# Reading a minibinder's interface with an ATP synthase subunit

The binder in this study covers a surface built mostly of beta strands, with a few adjoining loops, where nonpolar side chains lie alongside charged ones. That surface belongs to an ATP synthase F1 complex delta/epsilon subunit N-terminal domain-containing protein from unclassified Candidatus Absconditabacteria. The binder is a helical miniprotein of 89 residues.

Target sequence: MLLRIVSIEGELYSGRVRKVSFPTPEGIVGVLPGHINLMTLLSPGKIAYLPESGELTSLEEFMEKSKKIDIKGGLALIEDNVVTITAE

Starting binder: QHYSFEEYLEKAVKFLKRYYKKHGKSGLKVIREILESMAEANPEFFLRLFAALGGDPEIRQVFIEIFEKFEKEGKLSEEFKELFKKALQ

Predicted starting complex, target first:
Amino acid sequence: MLLRIVSIEGELYSGRVRKVSFPTPEGIVGVLPGHINLMTLLSPGKIAYLPESGELTSLEEFMEKSKKIDIKGGLALIEDNVVTITAE
Amino acid sequence: QHYSFEEYLEKAVKFLKRYYKKHGKSGLKVIREILESMAEANPEFFLRLFAALGGDPEIRQVFIEIFEKFEKEGKLSEEFKELFKKALQ
Repeated sequence: MLLRIVSIEGELYSGRVRKVSFPTPEGIVGVLPGHINLMTLLSPGKIAYLPESGELTSLEEFMEKSKKIDIKGGLALIEDNVVTITAE
Repeated sequence: QHYSFEEYLEKAVKFLKRYYKKHGKSGLKVIREILESMAEANPEFFLRLFAALGGDPEIRQVFIEIFEKFEKEGKLSEEFKELFKKALQ
């Protein structure tokens, strides 16, 4: 699954990931390969993502090993295994 | 649901305008990637974004290139093609 995170300052991340999660007004959304298409606003909170390497073994390991970005808002788009995030 | 679409559009336009203002021509690759992904998700979104952003000659060209790509890939209805060509006038 491909992840692109962009801020006004420039590109924060671009690469393959096993999982990404982000905060929305309806709660935290977790995205794995094969997720349905989605367009949503982002709430304040953390984007968490795990670069693609080795196996994903547990939710606890994801929370421990994932990279985090603090955001105040933004947009998310999921389309054909591509996740695009604009972060504020 | 309908409110979310309009709010999403408003924020997308604001982000893209600010991004272009800060980065100029060097930001067009990123802008294109974002616009292309949004257009694949919802073709109506493409037309709305064009109405808001297509006044700038550099951004306008990006929209034309995306349209030509999708047309070549057979992704566009005849109605959509007519609407976009009319918007170019």

All structures and binding effects here come from computation, and none should be taken as an experimental finding. Each round makes several mutations together in the parent, meaning the best binder so far, and is judged against it. Residues belong to the binder unless marked as the target's.

## Round 1

Problem: Predict the consequence of Glu7 to Lys, Ser37 to Pro and Met38 to Phe for target engagement.

Solution: Stronger engagement is predicted. In helix 2, Ser37 only grazes the target, whereas Pro37 rests against target Leu77. Phe38 keeps methionine's contact with that leucine and also reaches target Met39, so fuller nonpolar packing may explain the gain. In helix 1, Lys7 lies against target Leu41 as glutamate did. Elsewhere, Lys11 gains a salt bridge to target Glu88, and Asn42 meets target Met39. All three mutations carry forward.

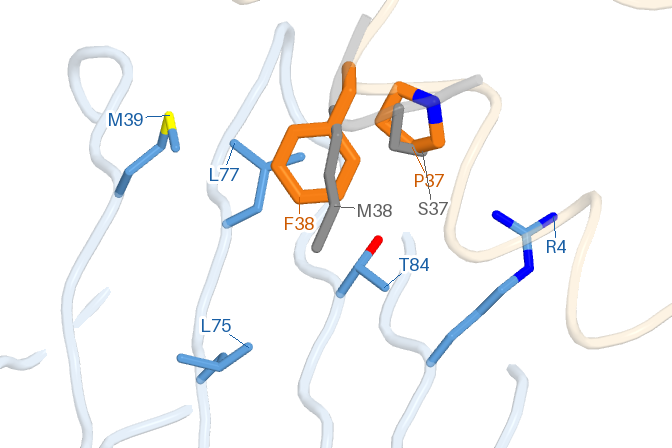
Ser37 to Pro and Met38 to Phe near target Met39 and Leu77, with old side chains gray, new ones orange and target residues blue. These views use one predicted model apiece and draw its polar contacts as dashes; the text goes by what most predictions agree on, which may be fewer bonds.

## Round 2

Problem: What do Tyr8 to Trp, Tyr19 to Asp and Phe45 to Leu do to affinity for the target?

Solution: They sharply lower predicted affinity, leaving no reliable binding pose. The parent's Tyr8 sits among target Met39, Thr40, Leu41 and Leu75 and hydrogen-bonds to the backbone of target Ala76, a fit tryptophan may not reproduce. Aspartate puts a charge where Tyr19 covers target Val6 and Ile8, and leucine shrinks the helix 3 side chain touching target Met39. Any of these could contribute.

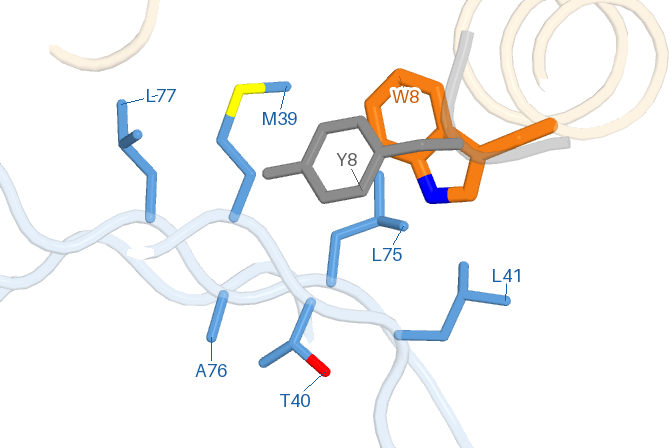
Tyr8 to Trp, overlaid on the parent's pose, near target Met39, Leu75 and Ala76.

## Round 3

Problem: Do Lys7 to Leu, Lys11 to Phe and Asn42 to Asp make this a weaker binder?

Solution: Yes, it is predicted to be weaker. Phe11 spreads over more of the target but gives up lysine's salt bridge to target Glu88, which Arg18 takes over. Leu7 leaves target Leu41, and Asp42 hardly reaches target Met39. Tyr8 also loses its hydrogen bond, and Pro37 its packing on target Leu77. The new ring may disturb neighboring contacts more than it adds.

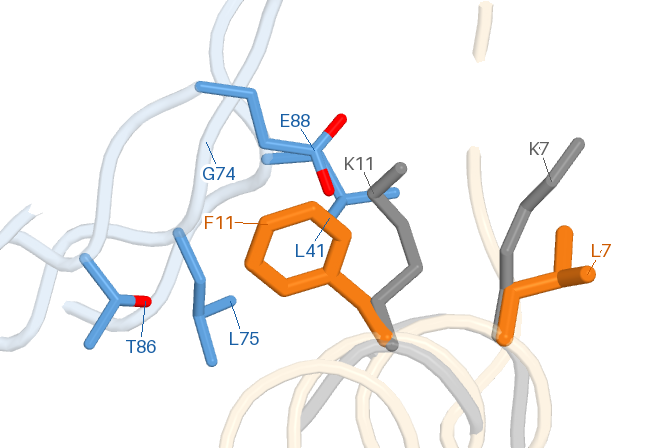
Lys11 to Phe and Lys7 to Leu beside target Leu41, Leu75 and Glu88.

## Round 4

Problem: What is the expected binding outcome of Gln1 to Arg, Glu33 to Leu and Glu40 to Gln?

Solution: Greatly diminished binding is expected, and the model finds no convincing complex. In the parent, Glu33 of helix 2 forms a salt bridge with target Arg4, which leucine cannot do. That loss is a plausible cause, since Gln1 has no lasting contact and Gln40 should relieve repulsion from target Glu79.

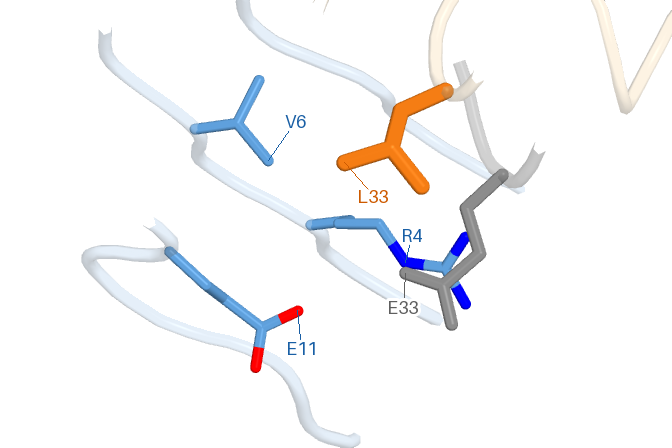
Glu33 to Leu with target Arg4, Val6 and Glu11.

## Round 5

Problem: Predict how Gln1 to Phe, Tyr3 to Trp and Tyr8 to Arg affect target engagement.

Solution: Engagement is predicted to be far weaker, with no dependable pose. Neither Gln1 nor Tyr3, in the N-terminal loop, steadily touches the target in this parent. Suspicion therefore falls on Arg8, which replaces a well-packed ring with a flexible, charged side chain beside target Met39, Leu41 and Leu75.

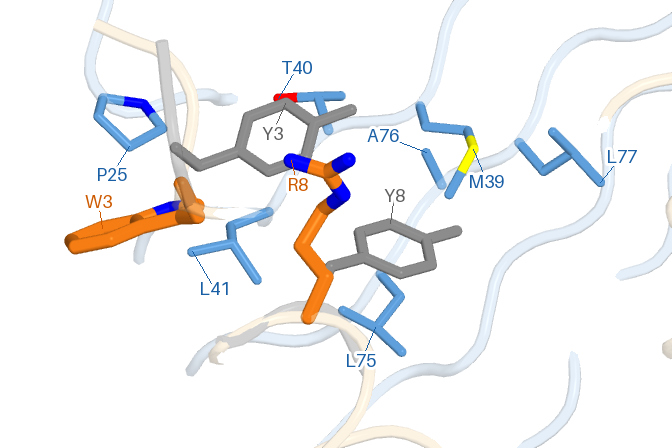
Tyr8 to Arg and Tyr3 to Trp, overlaid on the parent's pose, near target Met39, Thr40 and Leu41.

## Round 6

Problem: What happens to affinity with Lys7 to Gln, Arg18 to Tyr and Phe38 to Val?

Solution: Predicted affinity falls steeply, and the binder cannot be placed with confidence. Valine is probably too short to span target Met39 and Leu77 as Phe38 does. However, the other mutations also alter the interface, where Lys7 touches target Leu41 and Arg18 touches target Ile8, so the cause remains open.

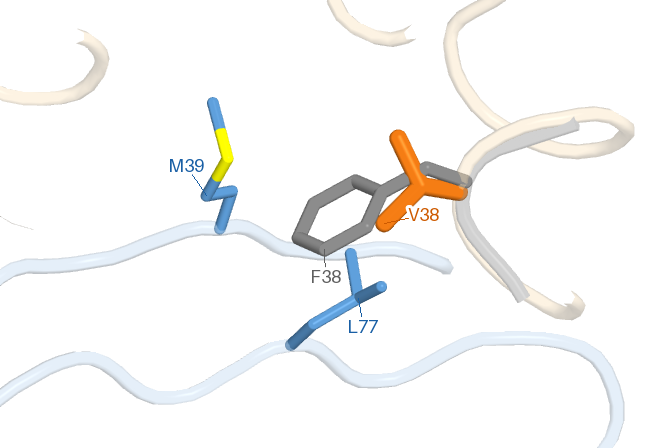
Phe38 to Val beside target Met39 and Leu77.

## Round 7

Problem: Is binding weaker after Lys11 to Val, Tyr19 to Phe and Phe45 to Met?

Solution: No, the prediction is for stronger binding. Val11 keeps the packing on target Leu41 and Leu75, while the salt bridge to target Glu88 passes to Arg18. Phe19 loses touch with target Ser7 and Gly10 but still covers target Val6 and Ile8. Met45 stays on target Met39, and Ile34 gains contact with target Thr86. Dropping a charge and a hydroxyl may suit these nonpolar patches. This variant becomes the parent.

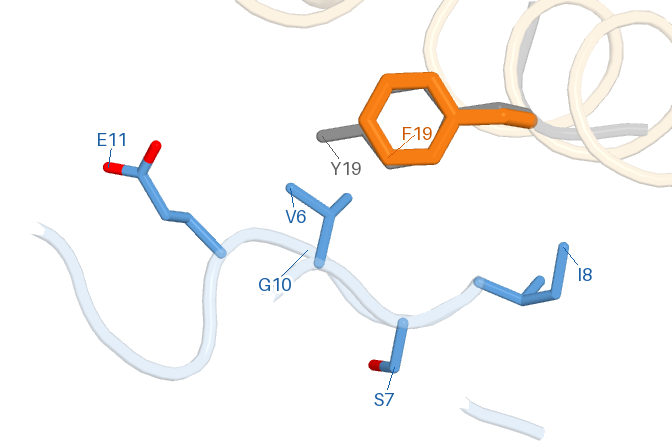
Tyr19 to Phe next to target Val6, Ser7, Ile8 and Gly10.

## Round 8

Problem: What binding outcome is expected from Tyr8 to Ala, Lys22 to Arg and Asn42 to Ser?

Solution: Binding is expected to diminish. Ala8 only brushes target Leu41 and Leu75, surrendering tyrosine's broad packing and its hydrogen bond to target Ala76. Val11 also slips off target Leu75, and Ser42 scarcely reaches target Met39. Arg22 preserves the salt bridge to target Glu9, so the missing ring seems the likeliest cost.

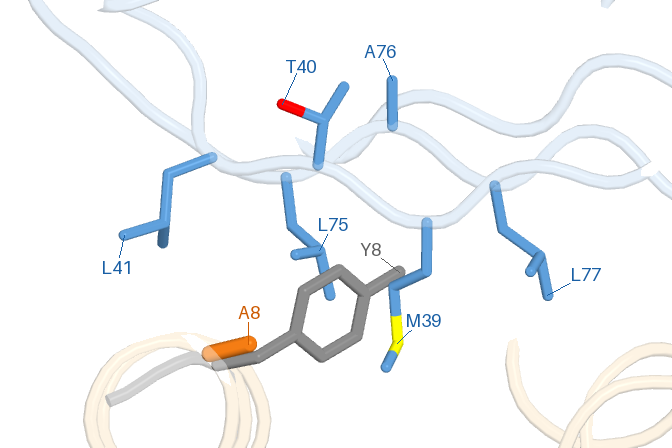
Tyr8 to Ala among target Met39, Thr40, Leu75 and Ala76.

## Round 9

Problem: Predict the effect of Ala41 to Val, Asn42 to Ser and Leu47 to Val on target engagement.

Solution: The model predicts weaker engagement. Val41 touches target Glu79 just as alanine does, Ser42 loosens the contact with target Met39, and position 47 stays off the interface. Some packing is gained elsewhere, but Tyr8 loses its hydrogen bond and Val11 leaves target Leu75. A shift in how the helices sit could be responsible.

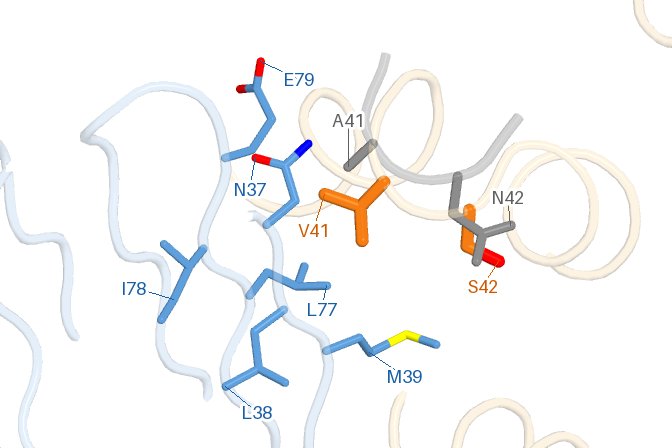
Ala41 to Val and Asn42 to Ser near target Met39, Leu77 and Glu79.

## Round 10

Problem: What do Val11 to Tyr, Glu33 to Gln and Pro37 to Trp do to affinity?

Solution: They greatly reduce computed affinity, and no credible pose emerges. Large rings replace the compact side chains that meet target Leu41 and Leu75 (Val11) and target Leu77 (Pro37), which may cause crowding. Gln33 keeps glutamate's shape but lacks the charge that pairs with target Arg4.

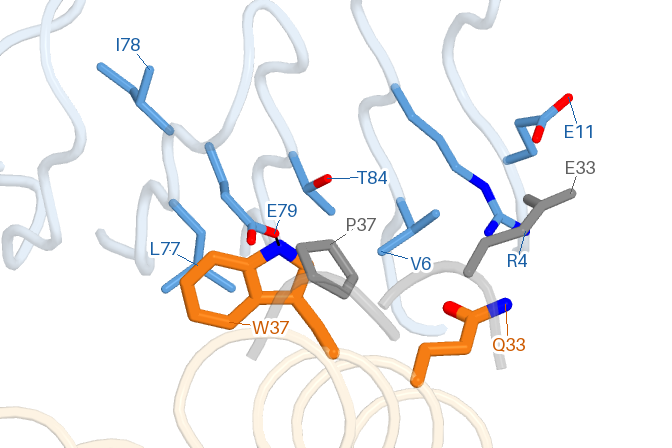
Pro37 to Trp and Glu33 to Gln with target Arg4, Leu77 and Thr84.

## Round 11

Problem: Do Glu40 to Ala, Asn42 to Ser and Phe50 to Ala weaken the binder?

Solution: No, they are predicted to strengthen it. Glu40 holds a negative charge close to target Glu79, whereas Ala40 packs there without repulsion. Ser42 keeps contact with target Met39, and position 50 has no steady contact before or after. Charge relief is a reasonable explanation, though Gln40 also removed that charge in round 4, alongside other mutations, without a predicted gain. All three mutations enter the parent.

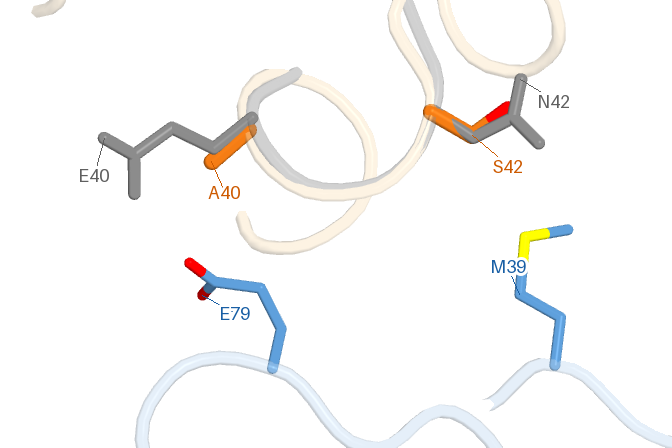
Glu40 to Ala and Asn42 to Ser beside target Glu79 and Met39.

## Round 12

Problem: What is the expected outcome for binding of Phe15 to Tyr, Phe19 to His and Glu33 to Arg?

Solution: Much poorer binding is expected, without a trustworthy pose. In helix 1, Phe15 lies over target Val6, Ser7, Ile8 and Thr86, and Phe19 shares the valine and isoleucine. Both replacements bring polarity to this largely nonpolar patch. Arg33 also turns an attraction to target Arg4 into a likely repulsion.

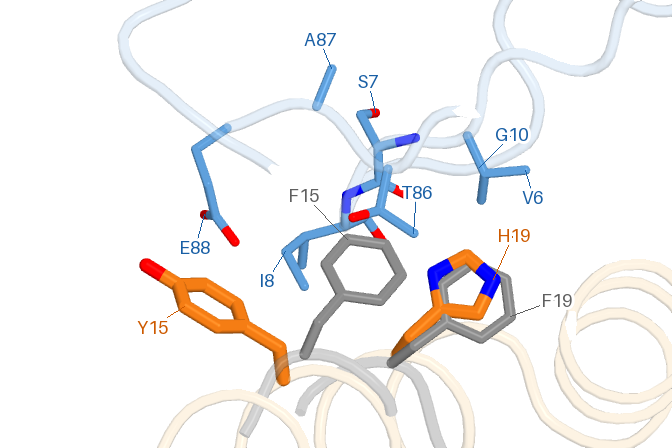
Phe15 to Tyr and Phe19 to His, overlaid on the parent's pose, near target Val6, Ile8 and Thr86.

## Round 13

Problem: Predict what Lys22 to Ile, Val30 to Ala and Pro37 to Gln mean for target engagement.

Solution: Far weaker engagement is predicted. Ile22 still touches target Ile8 but cannot form lysine's salt bridge with target Glu9. Ala30 falls short of target Val6, and Ser42 leaves target Met39. Gln37 stays on target Leu77 and adds hydrogen bonds to target Thr84 and the backbone of target Val82, which apparently fail to offset the losses.

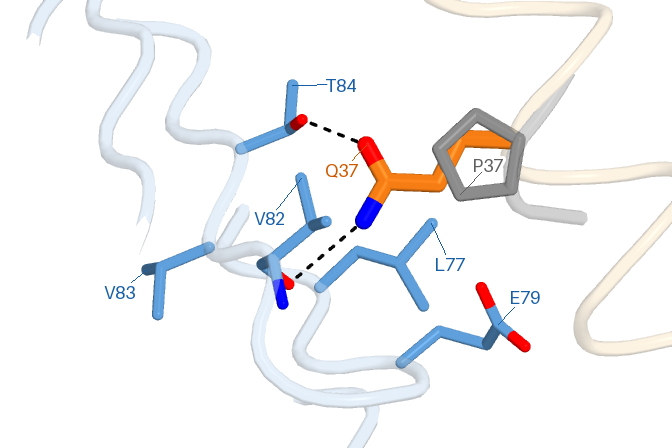
Pro37 to Gln near target Leu77, Val82 and Thr84.

## Round 14

Problem: How do Lys7 to Met, Arg18 to Phe and Phe19 to Leu change affinity?

Solution: They lower predicted affinity severely, and the pose becomes uncertain. Phe18 cannot keep arginine's salt bridge to target Glu88, while Leu19 offers target Val6 and Ile8 less surface than a ring. Met7 removes the charge from the side chain beside target Leu41. The damage cannot be assigned to one mutation.

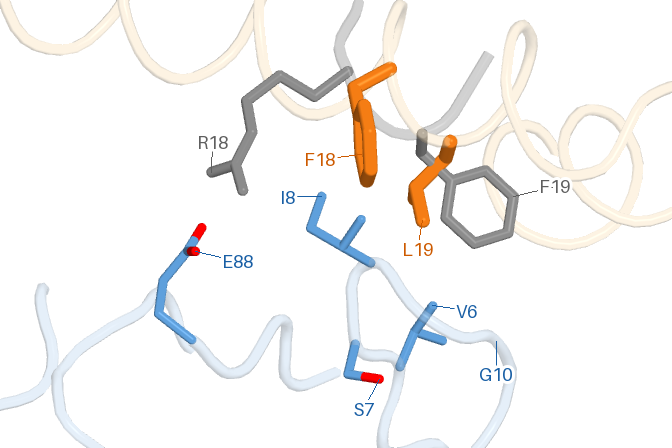
Phe19 to Leu and Arg18 to Phe, overlaid on the parent's pose, near target Val6, Ile8 and Glu88.

## Round 15

Problem: Do Phe15 to Gln, Phe19 to Met and Ala40 to Lys give a weaker binder?

Solution: Yes, a much weaker one in the model. Gln15 exchanges the ring's packing for hydrogen bonds to target Thr86 and Glu88, and Arg18 loses its salt bridge to that glutamate. Met19 retains target Val6 but not Ile8. Lys40 touches target Glu79 without forming a salt bridge. Polar contacts seem a poor substitute for the paired rings.

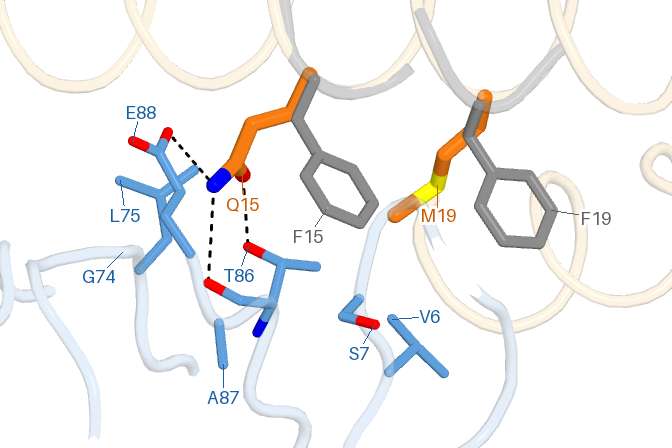
Phe15 to Gln and Phe19 to Met with target Val6, Thr86 and Glu88.

## Round 16

Problem: What binding outcome should be expected from Lys7 to Glu, Ala12 to Met and His23 to Tyr?

Solution: The expected outcome is greatly diminished binding. Tyr23 extends histidine's backbone hydrogen bonding from target Ile8 to target Glu9 and Gly10, and Met12 packs against target Leu75 and Thr86, which alanine hardly reaches. Yet Glu7 leaves target Leu41, Val11 leaves target Leu75, Phe15 leaves target Ile8, and Tyr8 loses its hydrogen bond. The added bulk may displace helix 1.

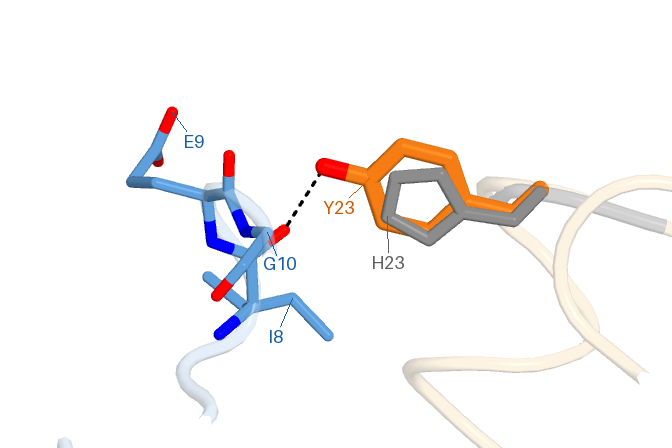
His23 to Tyr beside target Ile8, Glu9 and Gly10.

## Round 17

Problem: Predict the consequence of Tyr3 to Lys, Phe15 to Leu and Ala40 to Gly for engagement.

Solution: Predicted engagement drops heavily. In this parent Tyr3 rests on target Met39 and Thr40, contacts that Lys3 loses. Leu15 abandons phenylalanine's site for target Gly74 and Leu75, Arg18 comes off target Ile8, and Gly40 scarcely meets target Glu79. Being nonpolar may not be enough at position 15 without the ring's shape.

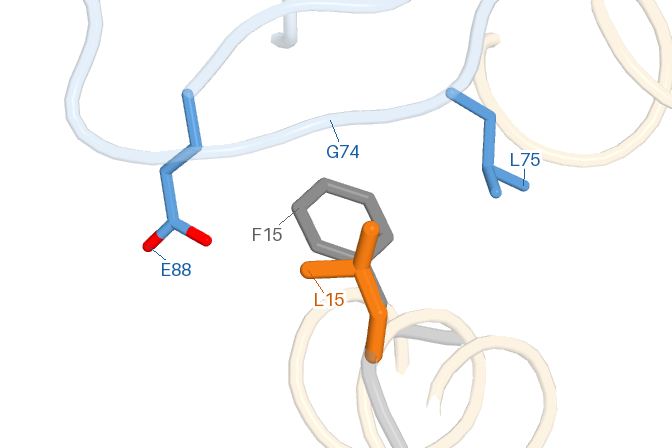
Phe15 to Leu, with the parent overlaid on the variant's pose, near target Gly74, Leu75 and Glu88.

## Round 18

Problem: What do Phe15 to Tyr, Lys22 to Asn and Glu33 to Met do to affinity for the target?

Solution: Modelled affinity is far lower, and the binder adopts a different pose. Tyr15 moves from target Val6 and Ile8 toward target Leu41 and Leu75, hydrogen-bonding to target Glu88. Asn22 has no lasting contact. Met33 touches target Val6 and Glu11 and uses its backbone to hydrogen-bond to target Arg4. The salt bridges to target Glu9 and Arg4 are both gone, and they may have helped set the orientation.

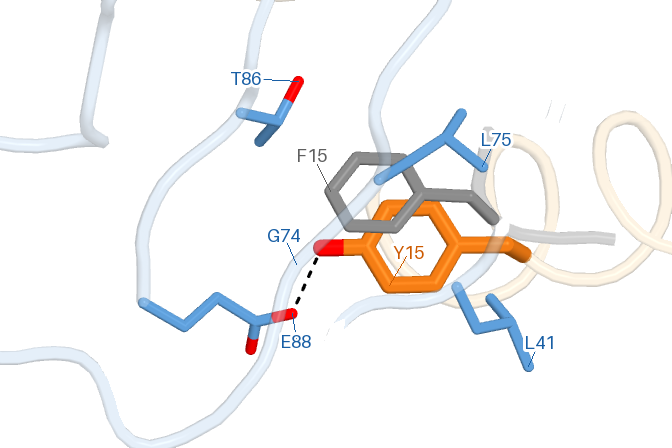
Phe15 to Tyr, with the parent overlaid on the variant's pose, near target Leu41, Leu75 and Glu88.

## What this target wants

The best design is the round 11 variant, which also carries the mutations from rounds 1 and 7. It is predicted to bind far better than the starting binder, with a confidently modelled interface.

Final binder: QHYSFEKYLEVAVKFLKRFYKKHGKSGLKVIREILEPFAAASPEMFLRLAAALGGDPEIRQVFIEIFEKFEKEGKLSEEFKELFKKALQ

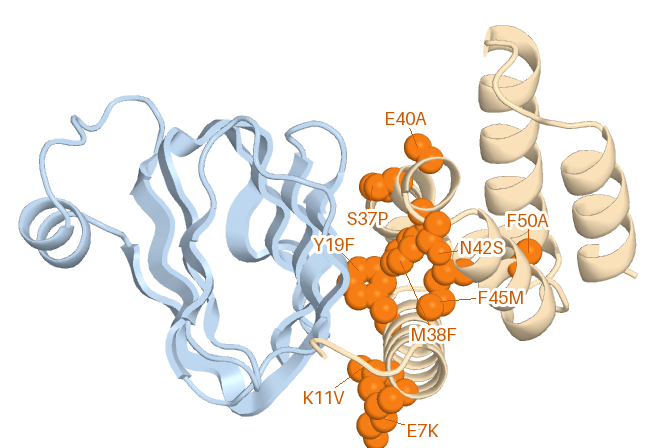
The final complex, with the target pale blue, the binder pale orange and side chains that differ from the start as orange spheres.

Because mutations come in groups, preferences at single positions are inferences. The predictions favor aromatic anchors on helix 1: Tyr8 against target Met39 and Leu75, hydrogen-bonded to the backbone of target Ala76, and Phe15 and Phe19 over target Val6 and Ile8. Between them, compact Val11 suits target Leu41 and Leu75. Helix 2 supplies nonpolar cover, with Val30 and Ile34 at target Val6, Pro37 at target Leu77, and Phe38 bridging target Leu77 and Met39.

Around this core, the predictions favor complementary charges: Glu33 for target Arg4, Lys22 for target Glu9 and Arg18 for target Glu88. Small, neutral alanines at 40 and 41 suit the approach to target Glu79.

They disfavor replacing Tyr8 or Phe15, putting rings at 11, crowding position 12, and giving up those salt bridges. New hydrogen bonds or extra packing appear to be of little use when they come at the expense of the established contacts.